# A nanobody on the end of a dynein light chain helix

The surface this nanobody covers is small: the last turns of a helix in a eukaryotic dynein light chain, and the loop that follows. It is largely polar, with lysine, glutamine and threonine side chains.

Target: MNSESKPILKASDISDKLREEIFQITQQAISSNELERDMASTIKKQLDTQFGPTWHVIVGKNFGSYVTHEKGYFLYFYIGPLAFLVFKTA

Starting nanobody: EVQLVESGGGLVQPGGSLRLSCAASGFTFSDHVMAWFRQAPGKEREGVSGILTFVGKTYYADSVKGRFTISSDNAKNTVYLQMNSLRPEDTAVYYCARLKAIYEGEIRPEDVDYWGKGTLVTVSS

Co-folded model of the target and the binder:
Amino acid sequence: MNSESKPILKASDISDKLREEIFQITQQAISSNELERDMASTIKKQLDTQFGPTWHVIVGKNFGSYVTHEKGYFLYFYIGPLAFLVFKTA
Amino acid sequence: EVQLVESGGGLVQPGGSLRLSCAASGFTFSDHVMAWFRQAPGKEREGVSGILTFVGKTYYADSVKGRFTISSDNAKNTVYLQMNSLRPEDTAVYYCARLKAIYEGEIRPEDVDYWGKGTLVTVSS
């Protein structure tokens, strides 16, 4: 399962390959977790483990954001009703 | 105190199977990267297989793909390595390990923060 919806990209500064990996990681996190914080924790931990620290992940239905990120490591997208802000610093 | 205790090693004929177990304690098992390494006589330790316990994603060295299967049971804090179609070149001491990371899918000794004591596997006709 994962999500019944495909990701809807809102903003990005990221390679196509890494974007697709983040989408897959995110879809798995949705299928395995009910709470938004647990989705965020799972996604962040997996990204740190596979691609190096330091990743940050915010998951929610309605939030504002303004962040600084490492060039090439920023992705903001929706899957269904949830927004995912995913970026790397340092 | 982190402890990793391997079991299940032994003597087996070529083509046979063994299942290794690694009982873990002293940390939150379901939040980590676990792996098996092996060291044959006169060789360096090499990564065999790894698993992200929190999502179940697995990794394999090319030399064991299709023959070995790593799994975990988070309720029992245990990692398993099912070894099938064993060959004499699989003879080694097998170590359970906890890793900090698995960058680019590489299971590297320099990323290990805790080693088990090892269990001997001998594949001999």

Both chains are numbered sequentially, with no antibody scheme. All structures and binding outcomes here are computed, and none is measured.

Initially, the binder's CDR2 rests Leu52 and Phe54 on the helix and hydrogen-bonds to target Gln50 through Tyr59, while CDR3 meets the helix's end. Substitutions are always in the binder, and the residues they touch belong to the target. Each variant is compared with the baseline, the best design so far.

## 1. Asp31 to Thr, Ile102 to Val, Tyr103 to Glu

Asp31 grazes Lys45, Ile102 makes a backbone-to-backbone hydrogen bond with Thr49, and Tyr103 lies across Thr49 through Gly52. Predicted affinity is much lower, and no reliable pose emerges. Trading a broad ring for a charge may cost packing.

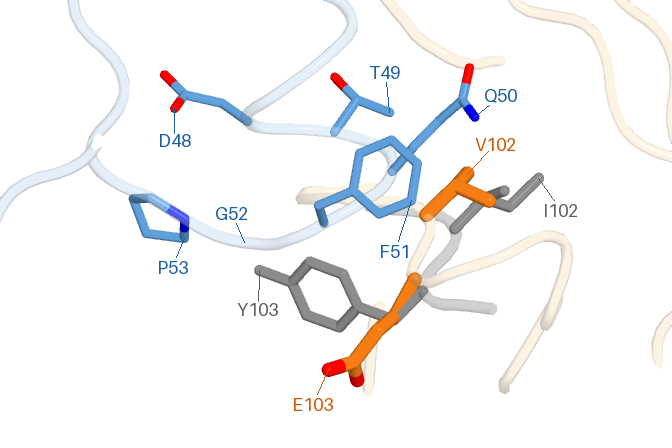
Tyr103 to Glu and Ile102 to Val are overlaid on the earlier pose near Thr49 to Gly52, with old side chains gray, new ones orange and target residues blue. These views use one predicted model apiece and draw its polar contacts as dashes; a bond that most other predictions lack is treated as absent in the text.

## 2. Asp31 to Lys, Val33 to Thr, Val55 to Pro

All three make light contact: Asp31 with Lys45, Val33 with Thr49, and Val55 with Thr42 and Gln46. The variant is far inferior by the score and has no dependable placement. Lysine may repel Lys45, and proline may distort CDR2.

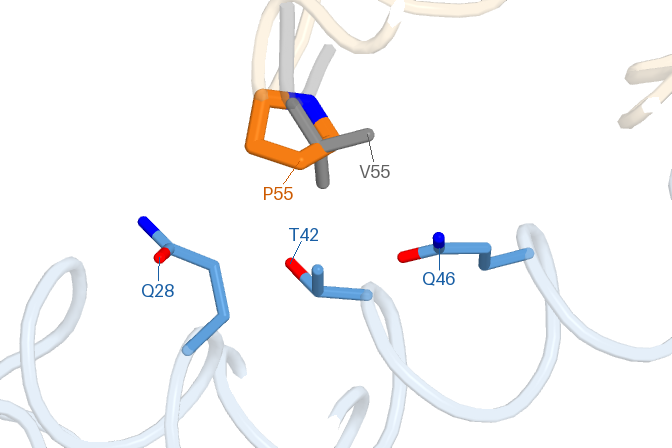
Val55 to Pro is overlaid on the earlier pose near Thr42 and Gln46.

## 3. Ile102 to Val, Glu106 to Lys

Ile102 bonds to the Thr49 backbone, while Glu106 has no lasting contact. Predicted affinity is higher, and this becomes the baseline. Val102 keeps the hydrogen bond, which needs no side-chain atoms, and Lys106 stays off the target, so these contacts leave the gain unexplained.

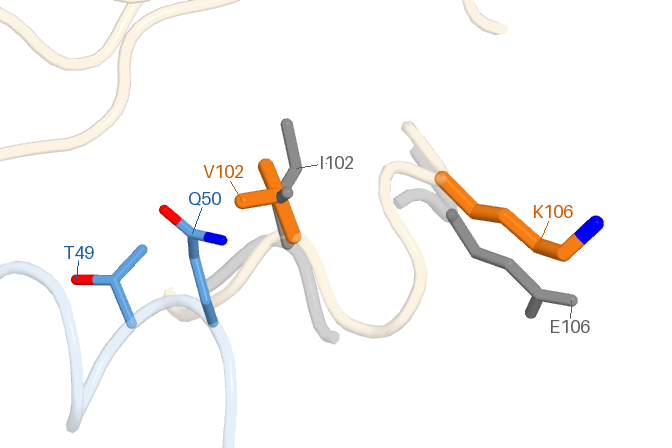
Ile102 to Val and Glu106 to Lys appear with Thr49 and Gln50.

## 4. Ala101 to Tyr, Val102 to Ile

Ala101 brushes Thr49, and Val102 holds the backbone bond. The pair is predicted to be very harmful, leaving the pose uncertain. Two enlarged side chains next to Tyr103 may crowd the loop.

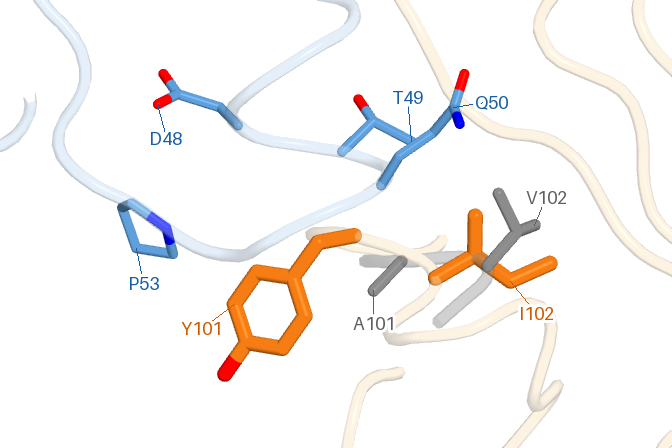
Val102 to Ile and Ala101 to Tyr appear near Thr49 and Pro53.

## 5. Val33 to Ala, Ala101 to Tyr, Val112 to Ala

Val33 and Ala101 skim Thr49, and Val112 has no regular contact. Predicted affinity is far lower, with no settled pose. The new ring may fit poorly among its present CDR3 neighbours.

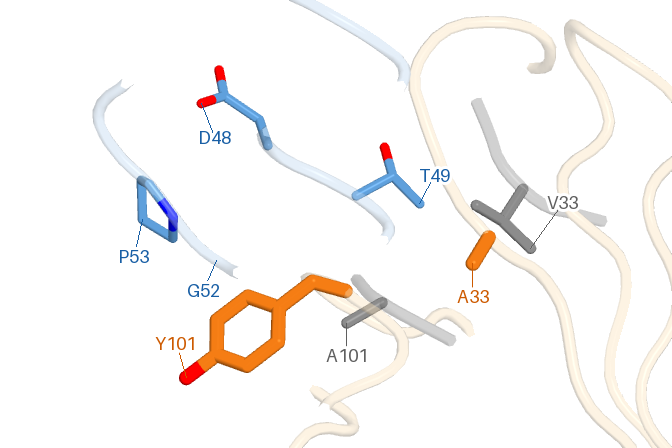
Ala101 to Tyr and Val33 to Ala appear near Thr49, Gly52 and Pro53.

## 6. Asp31 to Ser, Leu52 to Asn, Glu104 to Tyr

In this baseline Asp31 forms a salt bridge with Lys45. Leu52 presses on Gln46 and Thr49, and Glu104 grazes Gln50. By the score, the variant is greatly inferior. It docks unreliably, plausibly because serine lacks the charge and asparagine offers less nonpolar surface.

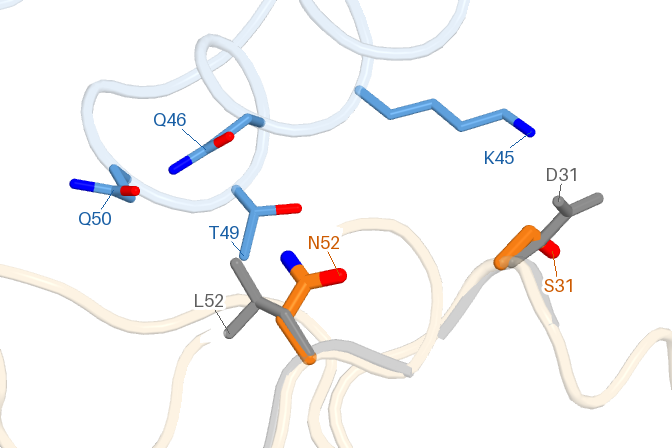
Leu52 to Asn and Asp31 to Ser are overlaid on the earlier pose near Lys45, Gln46 and Thr49.

## 7. Val33 to Ala, Ala101 to Tyr

Both old side chains lightly touch Thr49. The change is predicted to be very harmful, with no trustworthy pose. This is variant 5 with Val112 retained, so that loss does not require Ala112.

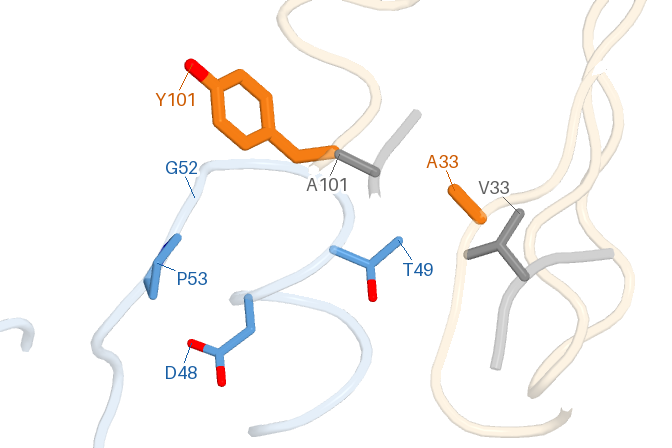
Ala101 to Tyr and Val33 to Ala are shown with Asp48, Thr49, Gly52 and Pro53.

## 8. Leu52 to Gly, Phe54 to His, Tyr103 to Phe

Leu52 covers Gln46 and Thr49, Phe54 covers Lys45 and Gln46, and Tyr103 spans the helix's end. Predicted affinity is much lower, and the placement is unresolved. Glycine removes a side chain and histidine is more polar, probably eroding the packing on the helix.

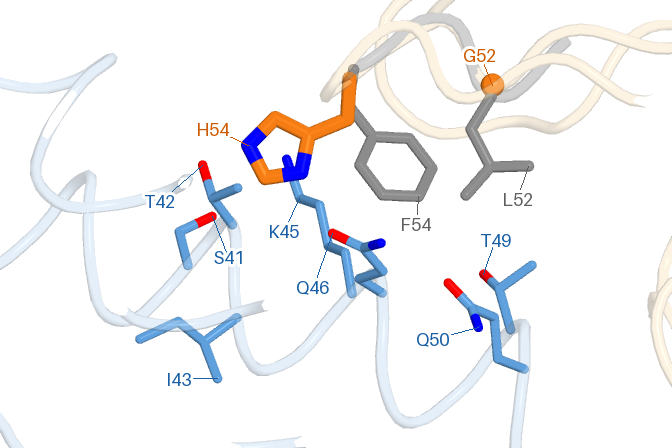
Phe54 to His and Leu52 to Gly are overlaid on the earlier pose near Lys45, Gln46 and Thr49.

## 9. Asp31 to Met, Leu52 to Met, Ala101 to Met

Asp31 pairs with Lys45, Leu52 rests on Gln46 and Thr49, and Ala101 brushes Thr49. The result is far inferior by the score, without a convincing pose. Methionine cannot form the salt bridge, and its flexible chain may replace leucine poorly.

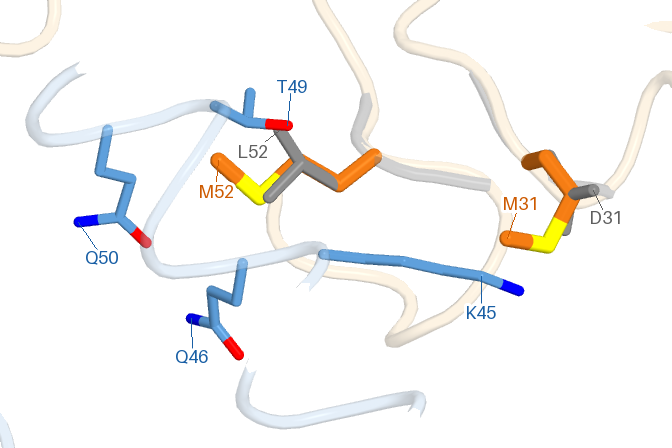
Leu52 to Met and Asp31 to Met are overlaid on the earlier pose near Lys45, Gln46 and Thr49.

## 10. Asp31 to Thr, Phe54 to Leu, Ala101 to Tyr

Asp31 and Phe54 both engage Lys45, Phe54 also meets Gln46, and Ala101 skims Thr49. Together the substitutions are predicted to be very harmful. No firm pose remains, perhaps because Lys45 loses both its charge partner and its aromatic cover.

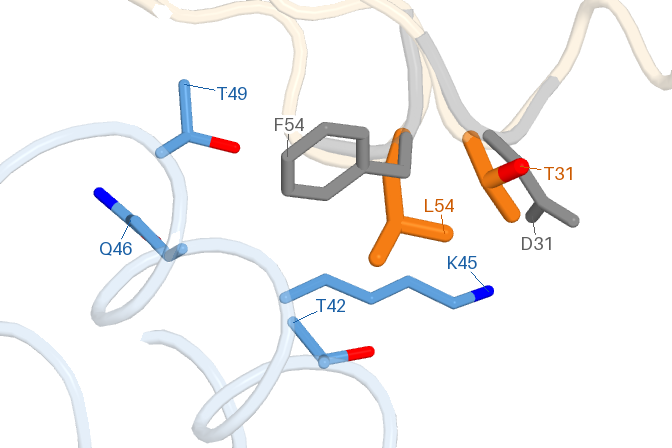
Phe54 to Leu and Asp31 to Thr are overlaid on the earlier pose near Lys45 and Gln46.

## 11. Asp31 to Gln, Val33 to Ala, Tyr103 to Ser

Asp31 supplies the salt bridge, Val33 grazes Thr49, and Tyr103 covers Thr49 through Gly52. Predicted affinity is far lower, and docking is uncertain. A neutral glutamine and a small, polar serine may give up both charge pairing and packing.

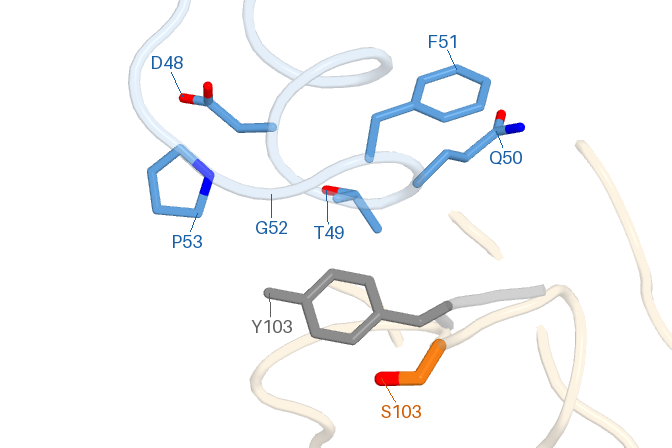
Tyr103 to Ser is overlaid on the earlier pose near Thr49 to Gly52.

## 12. Phe54 to Leu, Val55 to Ile, Lys100 to Glu

Phe54 lies against Lys45 and Gln46, Val55 brushes Thr42 and Gln46, and Lys100 has no consistent contact. This variant is markedly inferior by the score and finds no clear pose. Leucine may cover those long side chains less well than a flat ring.

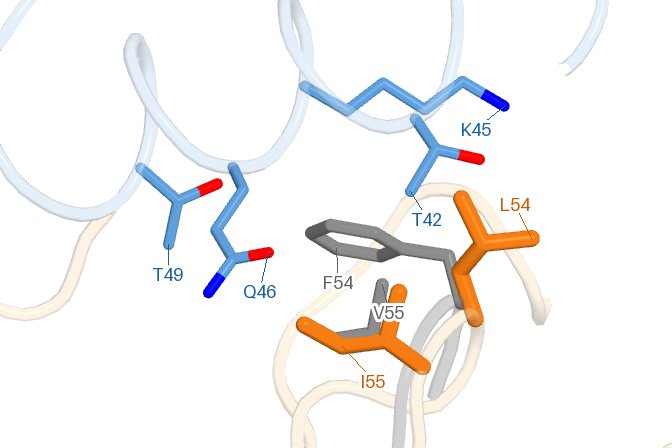
Phe54 to Leu and Val55 to Ile are overlaid on the earlier pose near Thr42, Lys45 and Gln46.

## 13. Phe54 to Leu, Val102 to Ile, Val112 to Ala

Phe54 sits on Lys45 and Gln46, Val102 bonds to Thr49, and Val112 makes no steady contact. Predicted affinity is lower, again with a doubtful pose. Leu54 recurs in losing variants, which casts suspicion on it without isolating it.

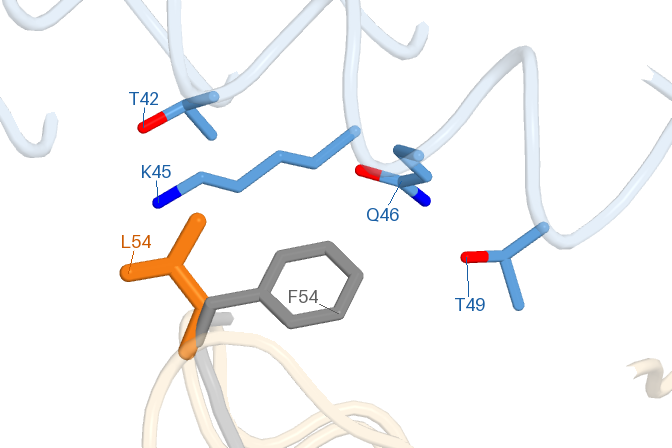
Phe54 to Leu is overlaid on the earlier pose near Lys45 and Gln46.

## 14. Val33 to Ala, Ala101 to Tyr, Tyr103 to Ile

Val33 and Ala101 graze Thr49, while Tyr103 spans Thr49 through Gly52. The combination is predicted to be helpful and becomes the baseline. Ala33 still grazes Thr49, Tyr101 packs against Gly52 and Pro53, and Ile103 meets Phe51.

Only Ile103 distinguishes this from variant 7, so it makes the difference in this setting. Two tyrosines may compete for the helix's end, and shrinking one could let the other reach the exposed glycine and proline, a good surface for an aromatic ring.

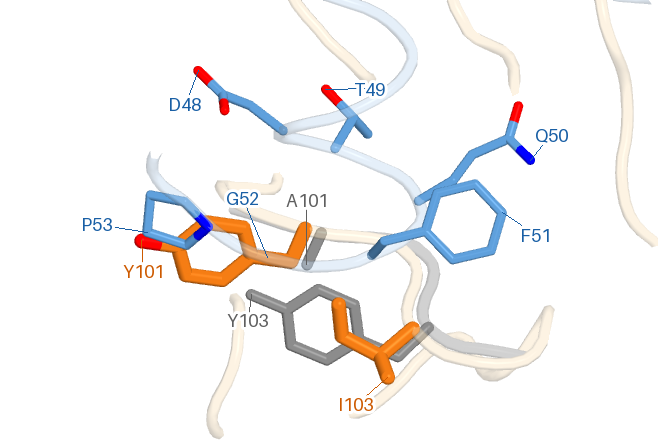
Tyr103 to Ile and Ala101 to Tyr appear with Phe51, Gly52 and Pro53.

## 15. Glu104 to Gly, Ile107 to Leu, Val112 to Ala

Glu104 skims Gln50, and the other two have no lasting contact. The variant is superior by the score and is carried forward. Gly104 still skims Gln50, and Leu107 and Ala112 stay clear. Elsewhere, binder Lys57 gains packing on Gln50 and Ile103 loses its packing on Phe51. CDR3 may have resettled, though no single substitution can be credited.

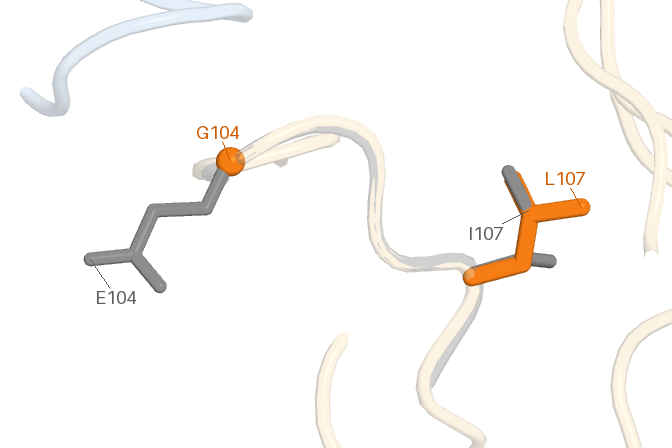
Glu104 to Gly and Ile107 to Leu are shown, with no target residue near enough to draw.

## 16. Lys100 to Glu, Val102 to Ile, Ile103 to Tyr

Lys100 now brushes Thr49, Val102 both bonds to and packs against it, and Ile103 lightly touches Thr49 through Gly52. Predicted affinity is much lower, with no credible pose. Tyrosines at both 101 and 103 again accompany a loss, consistent with crowding, although the other substitutions may contribute.

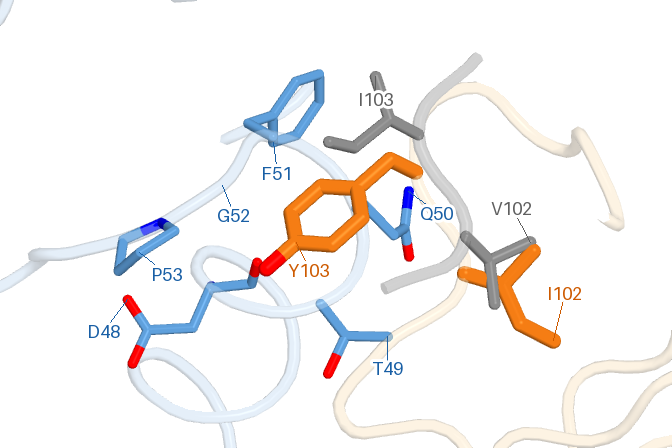
Ile103 to Tyr and Val102 to Ile are overlaid on the earlier pose near Thr49 to Gly52.

## What this surface asks of a binder

Variant 15 is the best design, incorporating the substitutions of variants 3 and 14. Its predicted affinity is much higher than the starting nanobody's, and its interface is modelled with moderate confidence.

Final nanobody: EVQLVESGGGLVQPGGSLRLSCAASGFTFSDHAMAWFRQAPGKEREGVSGILTFVGKTYYADSVKGRFTISSDNAKNTVYLQMNSLRPEDTAVYYCARLKYVIGGKLRPEDADYWGKGTLVTVSS

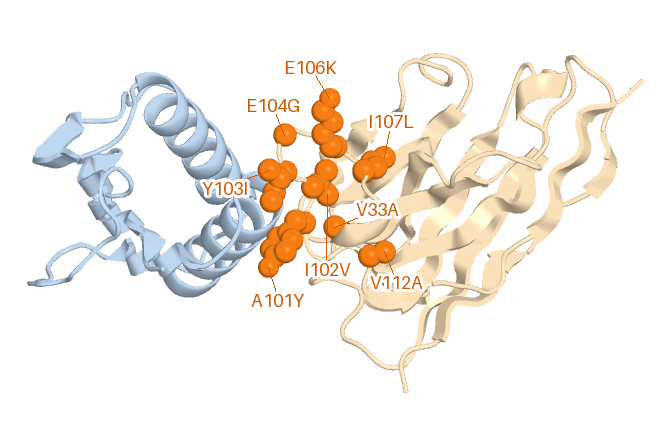
The final complex shows the target in pale blue, the binder in pale orange and the changed side chains as orange spheres.

Along the helix, the predictions favor an acidic Asp31 facing target Lys45, an aromatic Phe54 over Lys45 and Gln46, and a nonpolar Leu52 against Thr49 and Gln50. Binder Val55 and Lys57 add packing on Gln46 and Gln50, respectively. At the helix's end, they favor a compact Val102 bonded to the Thr49 backbone, and Tyr101 on Gly52 and Pro53 with the smaller Ile103 nearby.

They argue against tyrosines at both 101 and 103, and against replacing Asp31, Leu52 or Phe54, though those three are only ever tested alongside other substitutions.